Student: The target is phosphoribosylformylglycinamidine cyclo-ligase from the Terrabacteria group.

Target sequence: MSRYEEAGVNIEAGYELVNRIKEAVNSTHRQGMMTGIGSFGGMFDLGELKFRHPILISGTDGVGTKLLIAQQMNRHYTIGIDVVAMCVNDVLAQGAEPLYFLDYIATGHNDPAKMAQIVEGVATGCQQANAALVGGETAEMPDMYSEDEYDLAGTVTGVVEKDALLTSANPEAGDILVGLPSSGLHSNGFSLVRQILFKDHQIQLNDQPEILGGETVGTTLLTPTKIYVQAVLPLLKDHLKPYYRWRSPRKCSTNDW

Starting nanobody: ELQLVESGGGLVQAGGSLTVSCAASGDISSLLSMGWSRQAPGKERELVAEIWLLGTTNYADTVKGRFTISRDNAKNTLYLQMNSLKPEDTAMYYCAAIPLDSYVLYTHWGQGTQVTVSG

Predicted complex (target, then binder):
């Protein structure tokens, strides 16, 4: 059952939450998003984008055990950004522009206020990635999850022209390596992070060690994963247009390259 | 370049209330997050309240229940309503912002407004 259908059935609390979810979804609007139909299968109009030979690339991923920190702190917004980042950064690495995103939440109890935070976080990540949030599901499974537990995953589909696809065969000796900074630990390896900090060193979420500059451990660990789409996609378009887009060094203008 | 200018600081008696404001030179409705940090003499800067793009707010435990962050997108202004003020709240209060396409770090800062709580 769609999250959006369930919110409509829950009359008292659902009215406010339906509006929050609707506003969050609308905030991700982009070319190709099919408005007015609702997210009953996640439709996207690829024909609006005028590709010559499109290759679709999809990625599916979850947040992982970083979710346990979000649940312990009762803060559910930034892991919505995390799930989008985990999906879109993978398709971006193959040269694809993200198009649309679908989320999936499994939980022991469908708490409308918690779900709204998660969906608003997902929508925020989608805005950073210029991806349309076209649908999502929430599965209430009290026999599998306790009331406070949930899992969060998503699927992104992106597009790239066949002649612009990045492969392991593209790098050559003499190429230049450029590093982009991370925002922190992102969303990988948190089983090990949690083991080291909480079990091995007995650190508490509300501790404020001096090295963190006044931030708590919990807030620092919840720093969302960086979404690289806006930084990387323009570079891919410029550097993947071969000889006929290269020009000699020229006088700069603010809008000409 | 986005510029942030705080105002509304001053001297307040303990138990009193004060609102500080932050005027932005550009559109705040598309920022990933805005927040208020404070720094007392000899202490580290502390994030006390933040509001994310779609309205979710967070507060430091030391101010939860007493402080309220809000924004007016039409006026490009961020607010911090501070109630039940304590001498420990004495600090320089800074407005900060995270652009939508940034490294998820507060990269834009105002010059601050002083709040002094006596008593």
């Amino acid at each position: 059952m769609s999250r959006y259908e369930e919110a409509g059935v829950n009359i008292e609390a659902g009215y406010e939450l339906v509006n929050r979810i609707k506003e969050a979804v609308n905030s991700t609007h982009r070319q190709g998003m099919m408005t007015g139909i609702g997210s009953f299968g996640g439709m996207f109009d690829l024909g609006e984008l005028k590709f010559r030979h499109p290759i679709l690339i999809s990625g599916t991923d979850g947040v992982g055990t970083k979710l346990l920190i979000a649940q312990q702190m009762n803060r559910h917004y930034t892991i919505g950004i995390d799930v989008v980042a985990m999906c879109v950064n993978d398709v971006l690495a193959q040269g694809a522009e993200p198009l649309y995103f679908l989320d999936y939440i499994a939980t022991g109890h469908n708490d409308p206020a918690k779900m709204a935070q998660i969906v608003e976080g997902v929508a925020t990540g989608c805005q950073q990635a210029n991806a349309a949030l076209v649908g999502g599901e929430t599965a209430e499974m009290p026999d599998m999850y306790s009331e406070d537990e949930y899992d969060l995953a998503g699927t992104v589909t992106g597009v790239v022209e066949k002649d612009a696809l990045l492969t392991s065969a593209n790098p050559e000796a003499g190429d230049i390596l450029v590093g982009l900074p991370s925002s922190g630990l992102h969303s990988n390896g948190f089983s090990l992070v949690r083991q080291i900090l909480f079990k091995d060193h007995q650190i508490q979420l509300n501790d404020q060690p001096e090295i963190l500059g006044g931030e708590t451990v919990g807030t620092t660990l919840l720093t969302p994963t960086k979404i690289y789409v806006q930084a990387v996609l323009p570079l891919l378009k410029d550097h993947l247009k071969p000889y006929y887009r290269w020009r000699s060094p020229r006088k700069c203008s603010t809008n000409d390259w | 370049e986005l510029q942030l200018v705080e105002s509304g600081g001053g001297l307040v008696q303990a138990g009193g209330s004060l609102t500080v404001s932050c005027a932005a030179s550009g559109d705040i409705s598309s920022l990933l997050s805005m927040g208020w940090s404070r720094q007392a003499p000899g202490k580290e800067r502390e994030l006390v309240a933040e509001i994310w793009l779609l309205g979710t707010t967070n507060y430091a435990d030391t101010v939860k229940g007493r402080f309220t962050i809000s924004r007016d997108n039409a006026k490009n202004t961020l607010y911090l309503q501070m109630n039940s003020l304590k001498p420990e709240d004495t600090a320089m209060y800074y407005c900060a912002a995270i652009p939508l396409d940034s490294y998820v770090l507060y990269t834009h800062w105002g010059q601050g407004t002083q709040v002094t709580v006596s008593g």

Tutor: All structures and changes in binding discussed here are computed predictions, not measurements.

Student: Numbering sequentially along each chain, what do the binder changes L53Y and V104F do?

Tutor: Leu53 in CDR2 rests on the target's Thr124, and Val104 in CDR3 on its Pro224. Predicted affinity falls sharply. No reliable pose emerges; the aromatic rings may be too bulky, but either change could be responsible.

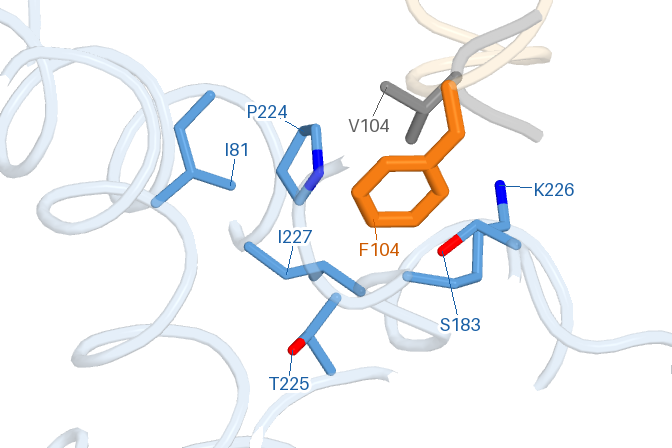
V104F overlaid on the earlier pose near target Pro224 and Lys226, with the old side chain gray, the new one orange and target residues blue. Each close-up shows one of several predicted models, with close polar atoms joined by dashes; the text counts only contacts that most of the models share.

Student: What about W52Y with L53V?

Tutor: Trp52 in CDR2 lies against target Tyr77 and Thr78, next to Leu53 on target Thr124. Again predicted affinity falls steeply. The candidate cannot be placed with confidence, perhaps because two smaller side chains leave this patch poorly covered.

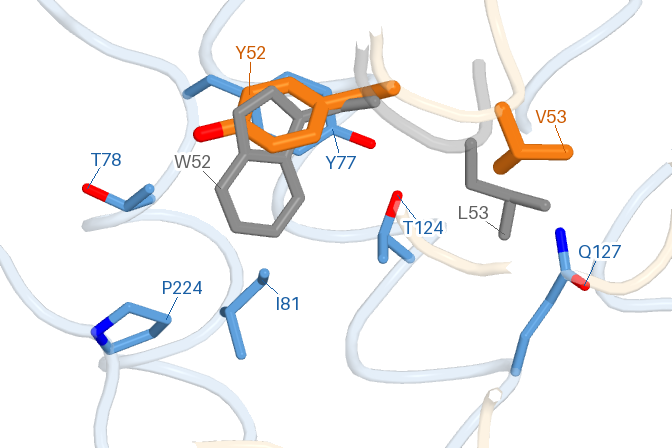
W52Y and L53V overlaid on the earlier pose near target Tyr77, Thr78 and Thr124.

Student: And L54I with S102T?

Tutor: Leu54 in CDR2 touches target Ala24, Glu120 and Ala123, while the backbone of Ser102 in CDR3 hydrogen-bonds to target Lys226. Predicted affinity falls, and the pose is uncertain. Both replacements branch close to the backbone, which might strain either loop.

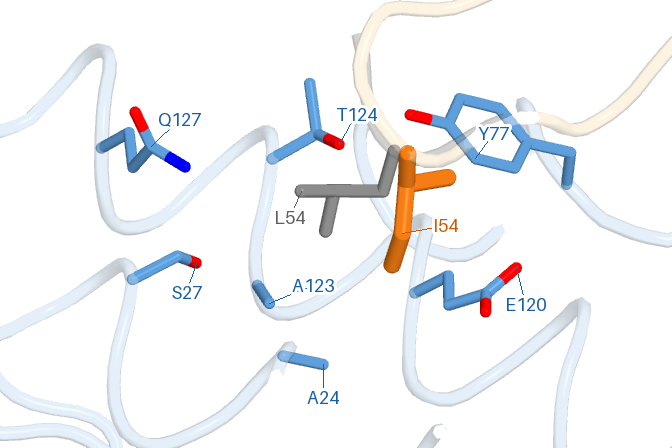
L54I overlaid on the earlier pose near target Ala24, Glu120 and Ala123.

Student: How does W52L with L100K fare?

Tutor: Trp52 covers target Tyr77 and Thr78; Leu100 in CDR3 leans on target Gln128 and bonds to it through the backbone. There is a large fall in predicted affinity, with no dependable pose. Losing the broad ring or adding a charge could explain it.

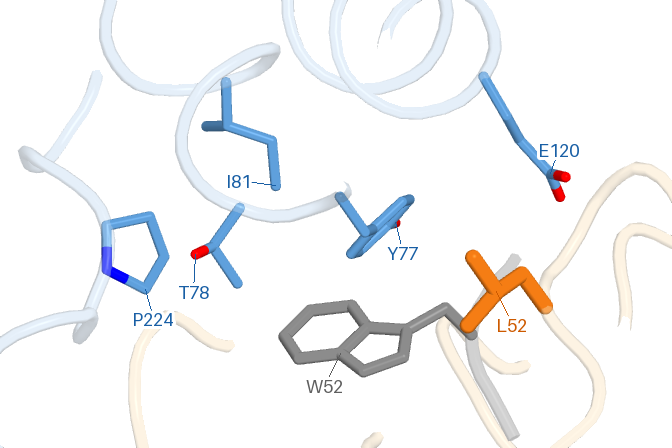
W52L beside target Tyr77, Thr78 and Pro224.

Student: What happens with L32Q and V104Y?

Tutor: Leu32 in CDR1 only grazes target Thr124 and Gln128, and Val104 meets target Pro224. Predicted affinity falls a long way, leaving the placement unresolved. A ring at 104 may crowd the site, though its effect is not isolated.

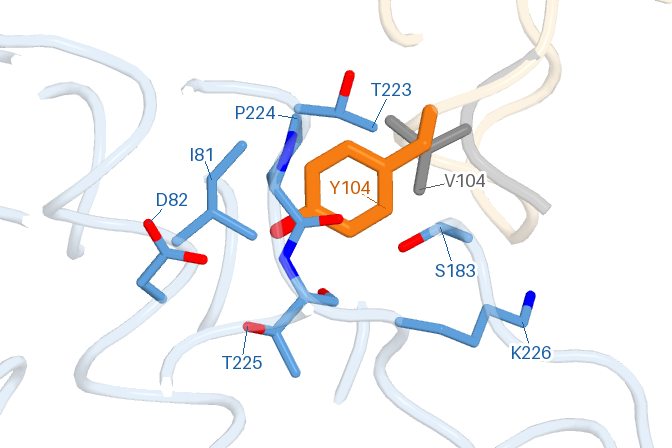
V104Y overlaid on the earlier pose near target Ser183, Pro224 and Lys226.

Student: And L32Y with L53W?

Tutor: Both leucines reach target Thr124, Leu32 only lightly. Predicted affinity falls heavily. There is no trustworthy pose to inspect, but two large rings may not fit against this target helix.

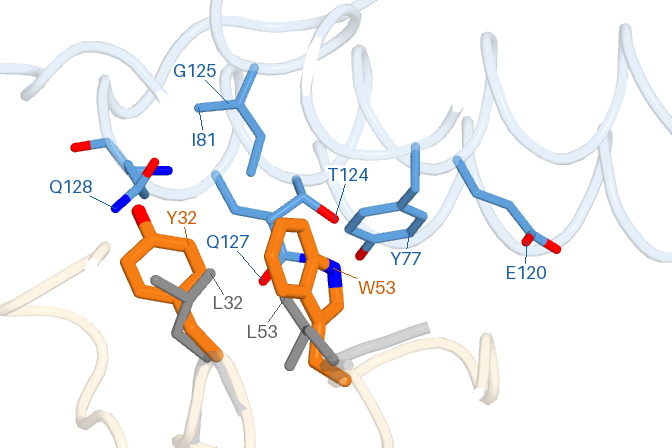
L32Y and L53W overlaid on the earlier pose near target Thr124, Gln127 and Gln128.

Student: What does N58Y do alone?

Tutor: Asn58 in CDR2 sits against target Arg75. Predicted affinity rises, and this candidate becomes the working design. Tyr58 keeps that contact, lies against target Tyr77, and hydrogen-bonds to the target's Gln117 and the backbone of its His76 and Tyr77. The longer side chain probably helps by offering both an aromatic face and a hydroxyl.

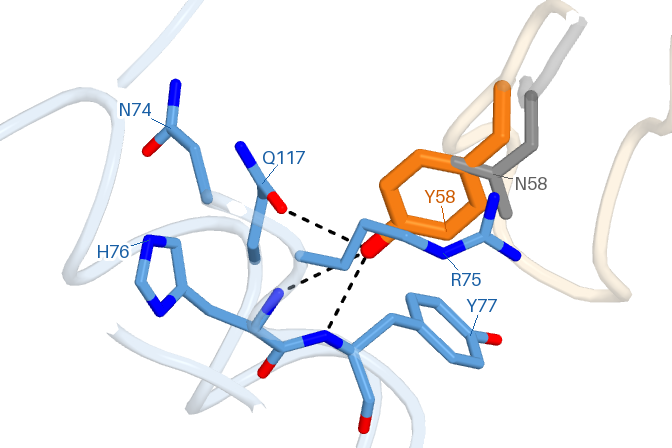
N58Y among target Arg75, His76, Tyr77 and Gln117.

Student: And L53G alone?

Tutor: This removes the side chain resting on target Thr124. Predicted affinity falls far below the working design's, without a convincing pose. Glycine offers little nonpolar surface and may also loosen the loop.

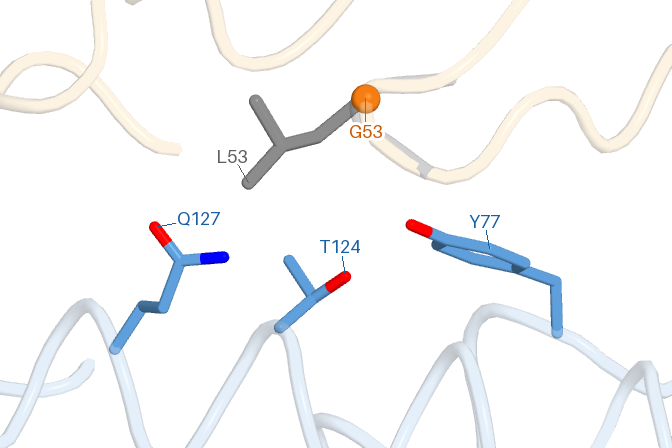
L53G overlaid on the earlier pose near target Tyr77, Thr124 and Gln127.

Student: What about T56S with V104P?

Tutor: Thr56 in CDR2 touches target Tyr77 and Gln117 and hydrogen-bonds to Glu120; Val104 now meets target Ser183, Thr223 and Pro224. Predicted affinity rises sharply, so both changes are kept. Ser56 retains the Tyr77 contact and Glu120 bond. Pro104 nestles against target Ser183, Pro224 and Lys226, and binder Tyr103 also reaches Ser183. Proline may hold CDR3 in a suitable shape, but the credit cannot be divided between the changes.

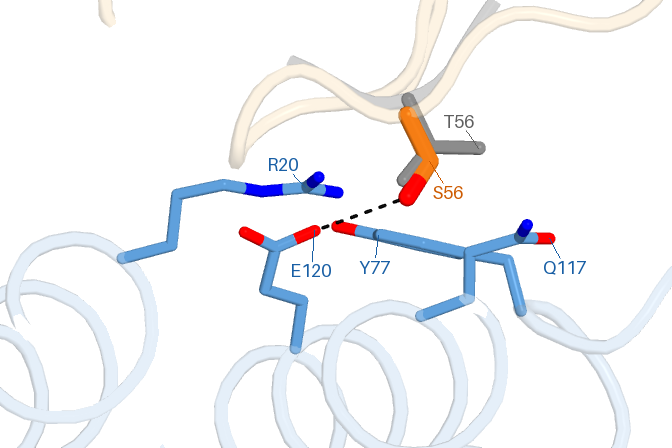
T56S beside target Tyr77, Gln117 and Glu120.

Student: How does L100T compare?

Tutor: Leu100 still has its packing and backbone bond with target Gln128. Predicted affinity falls. Thr100 merely brushes Gln128, and the binder shifts: its Glu44 gains target Gln208, but its Leu53 leaves Thr124, its Leu54 leaves Tyr77, and its Tyr58 loses the His76 bond. Leucine's reach may help keep CDR2 seated too.

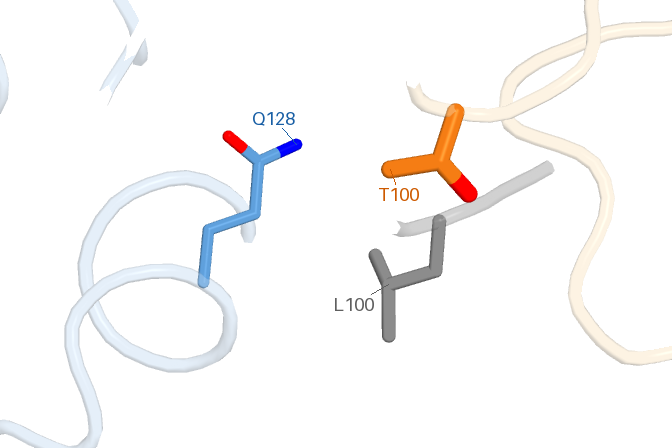
L100T beside target Gln128.

Student: What comes of L54H with S56N?

Tutor: Leu54 contacts target Ala24, Tyr77, Glu120 and Ala123, with a backbone bond to Tyr77; Ser56 touches Tyr77 and bonds to Glu120. Predicted affinity rises, and both changes enter the working design. His54 keeps the Ala24 and Glu120 contacts and hydrogen-bonds to target Gln127, while Asn56 has serine's partners. Binder Asp61 gains a bond to target Asn206, and the backbone of binder Asp101 one to Lys226. These polar links may help, though this pair alone cannot show which change matters.

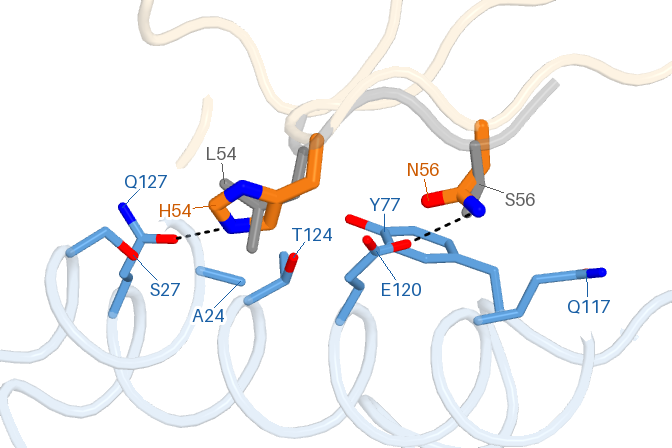
L54H and S56N near target Ala24, Tyr77, Glu120 and Gln127.

Student: What if N56S puts serine back?

Tutor: Asn56 rests on target Tyr77 and bonds to Glu120. With serine, predicted affinity falls. Ser56 keeps Tyr77 but lacks the bond; binder Asp101 also loses target Lys226 and Gln230, and binder Tyr103 loses Ser183. Serine makes the Glu120 bond alongside Leu54, so asparagine's longer reach may matter particularly alongside His54.

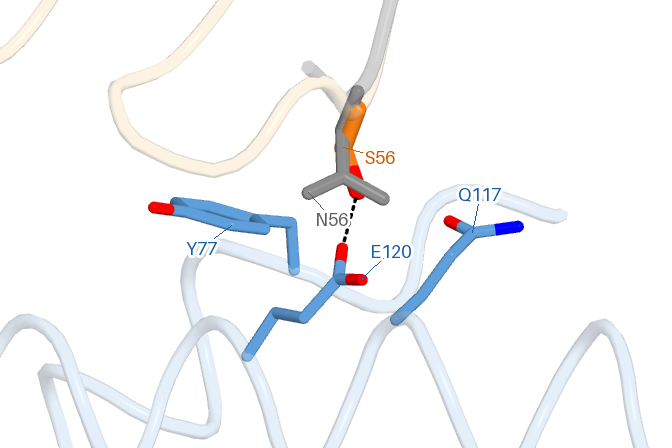
N56S beside target Tyr77, Gln117 and Glu120.

Student: And Y106K?

Tutor: Tyr106 in CDR3 has no consistent contact with the target. Predicted affinity nevertheless falls steeply. Lys106 skims target Gly213 and Glu215, and the pose moves. Some contacts appear, including a bond from binder His54 to target Thr124, but binder Glu44 leaves Gly213 and Gly214, and Trp52 leaves target Thr78. The tyrosine may support the loop's shape, something its target contacts cannot show.

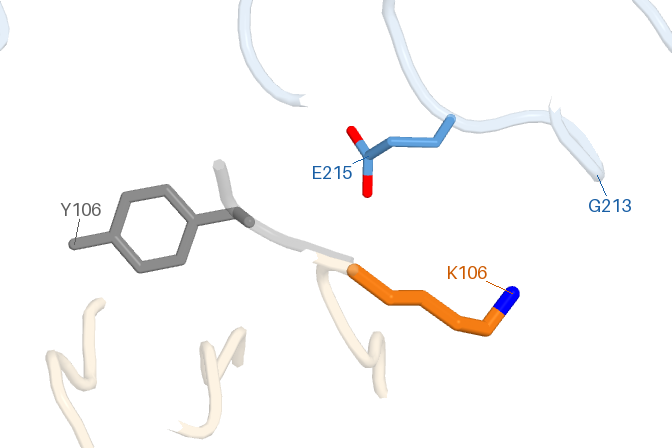
Y106K near target Gly213 and Glu215, with the old binder overlaid on the new pose.

Student: What if H54L puts leucine back?

Tutor: His54 touches target Ala24 and Glu120 and bonds to Gln127. Predicted affinity holds about level, and the working design keeps histidine. Leu54 preserves the packing without that bond, and the backbone of binder Tyr59 loses its bond to target Arg75. Those bonds appear dispensable, which suggests Asn56 supplies most of the earlier pair's gain.

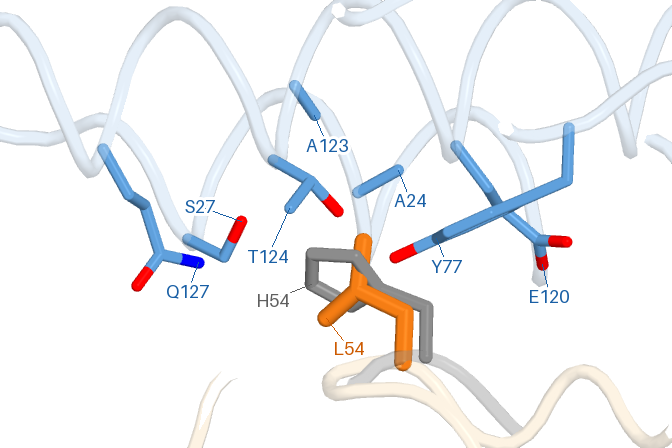
H54L among target Ala24, Glu120 and Gln127.

Student: How about W52F with L53G?

Tutor: Trp52 now spans target Tyr77, Thr78 and Pro224, and Leu53 sits on target Thr124. Predicted affinity falls greatly, and no clear pose results. L53G is very costly by itself, so phenylalanine's effect remains unknown.

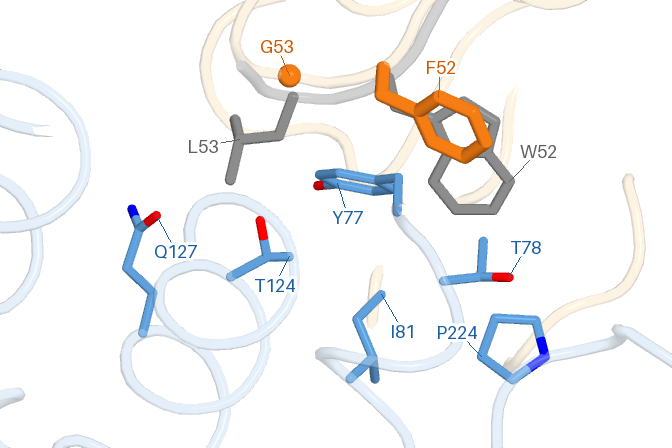
W52F and L53G overlaid on the earlier pose near target Tyr77, Thr78, Thr124 and Pro224.

Student: Which candidate ranks highest overall?

Tutor: The one carrying L54H, T56N, N58Y and V104P relative to the start. Its predicted affinity is far higher, and its interface is modelled with confidence.

Final sequence: ELQLVESGGGLVQAGGSLTVSCAASGDISSLLSMGWSRQAPGKERELVAEIWLHGNTYYADTVKGRFTISRDNAKNTLYLQMNSLKPEDTAMYYCAAIPLDSYPLYTHWGQGTQVTVSG

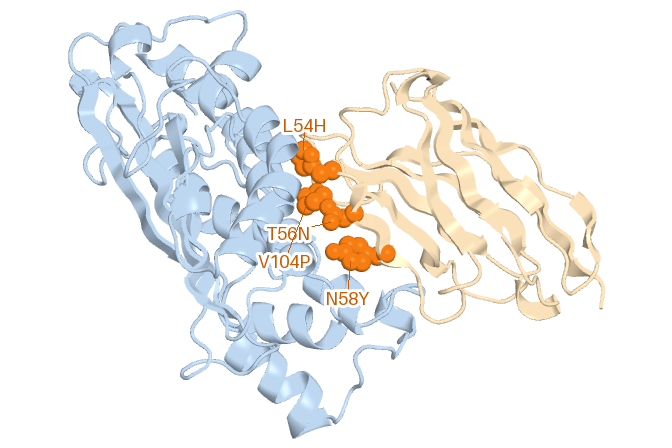
The whole final complex, with the target pale blue, the binder pale orange and side chains that differ from the start as orange spheres.

Student: So what does this target want from a binder?

Tutor: The predictions favor an interface carried by CDR2 and CDR3. In CDR2, that means a broad ring at 52 over target Tyr77 and Thr78, leucine at 53 on Thr124, asparagine at 56 bonding to Glu120, and tyrosine at 58 reaching Arg75, Tyr77 and Gln117. Position 54 accepts histidine or leucine.

In CDR3, they favor leucine at 100 against target Gln128, backbone bonds from 101 and 102 to Lys226, and Tyr103 with a compact Pro104 around target Ser183, though proline's support comes from a paired change.

They argue against glycine at 53, threonine at 100, lysine at 106, and serine at 56 alongside His54. With less certainty, because those changes come in pairs, they also disfavor smaller residues at 52 and aromatic bulk at 53 or 104.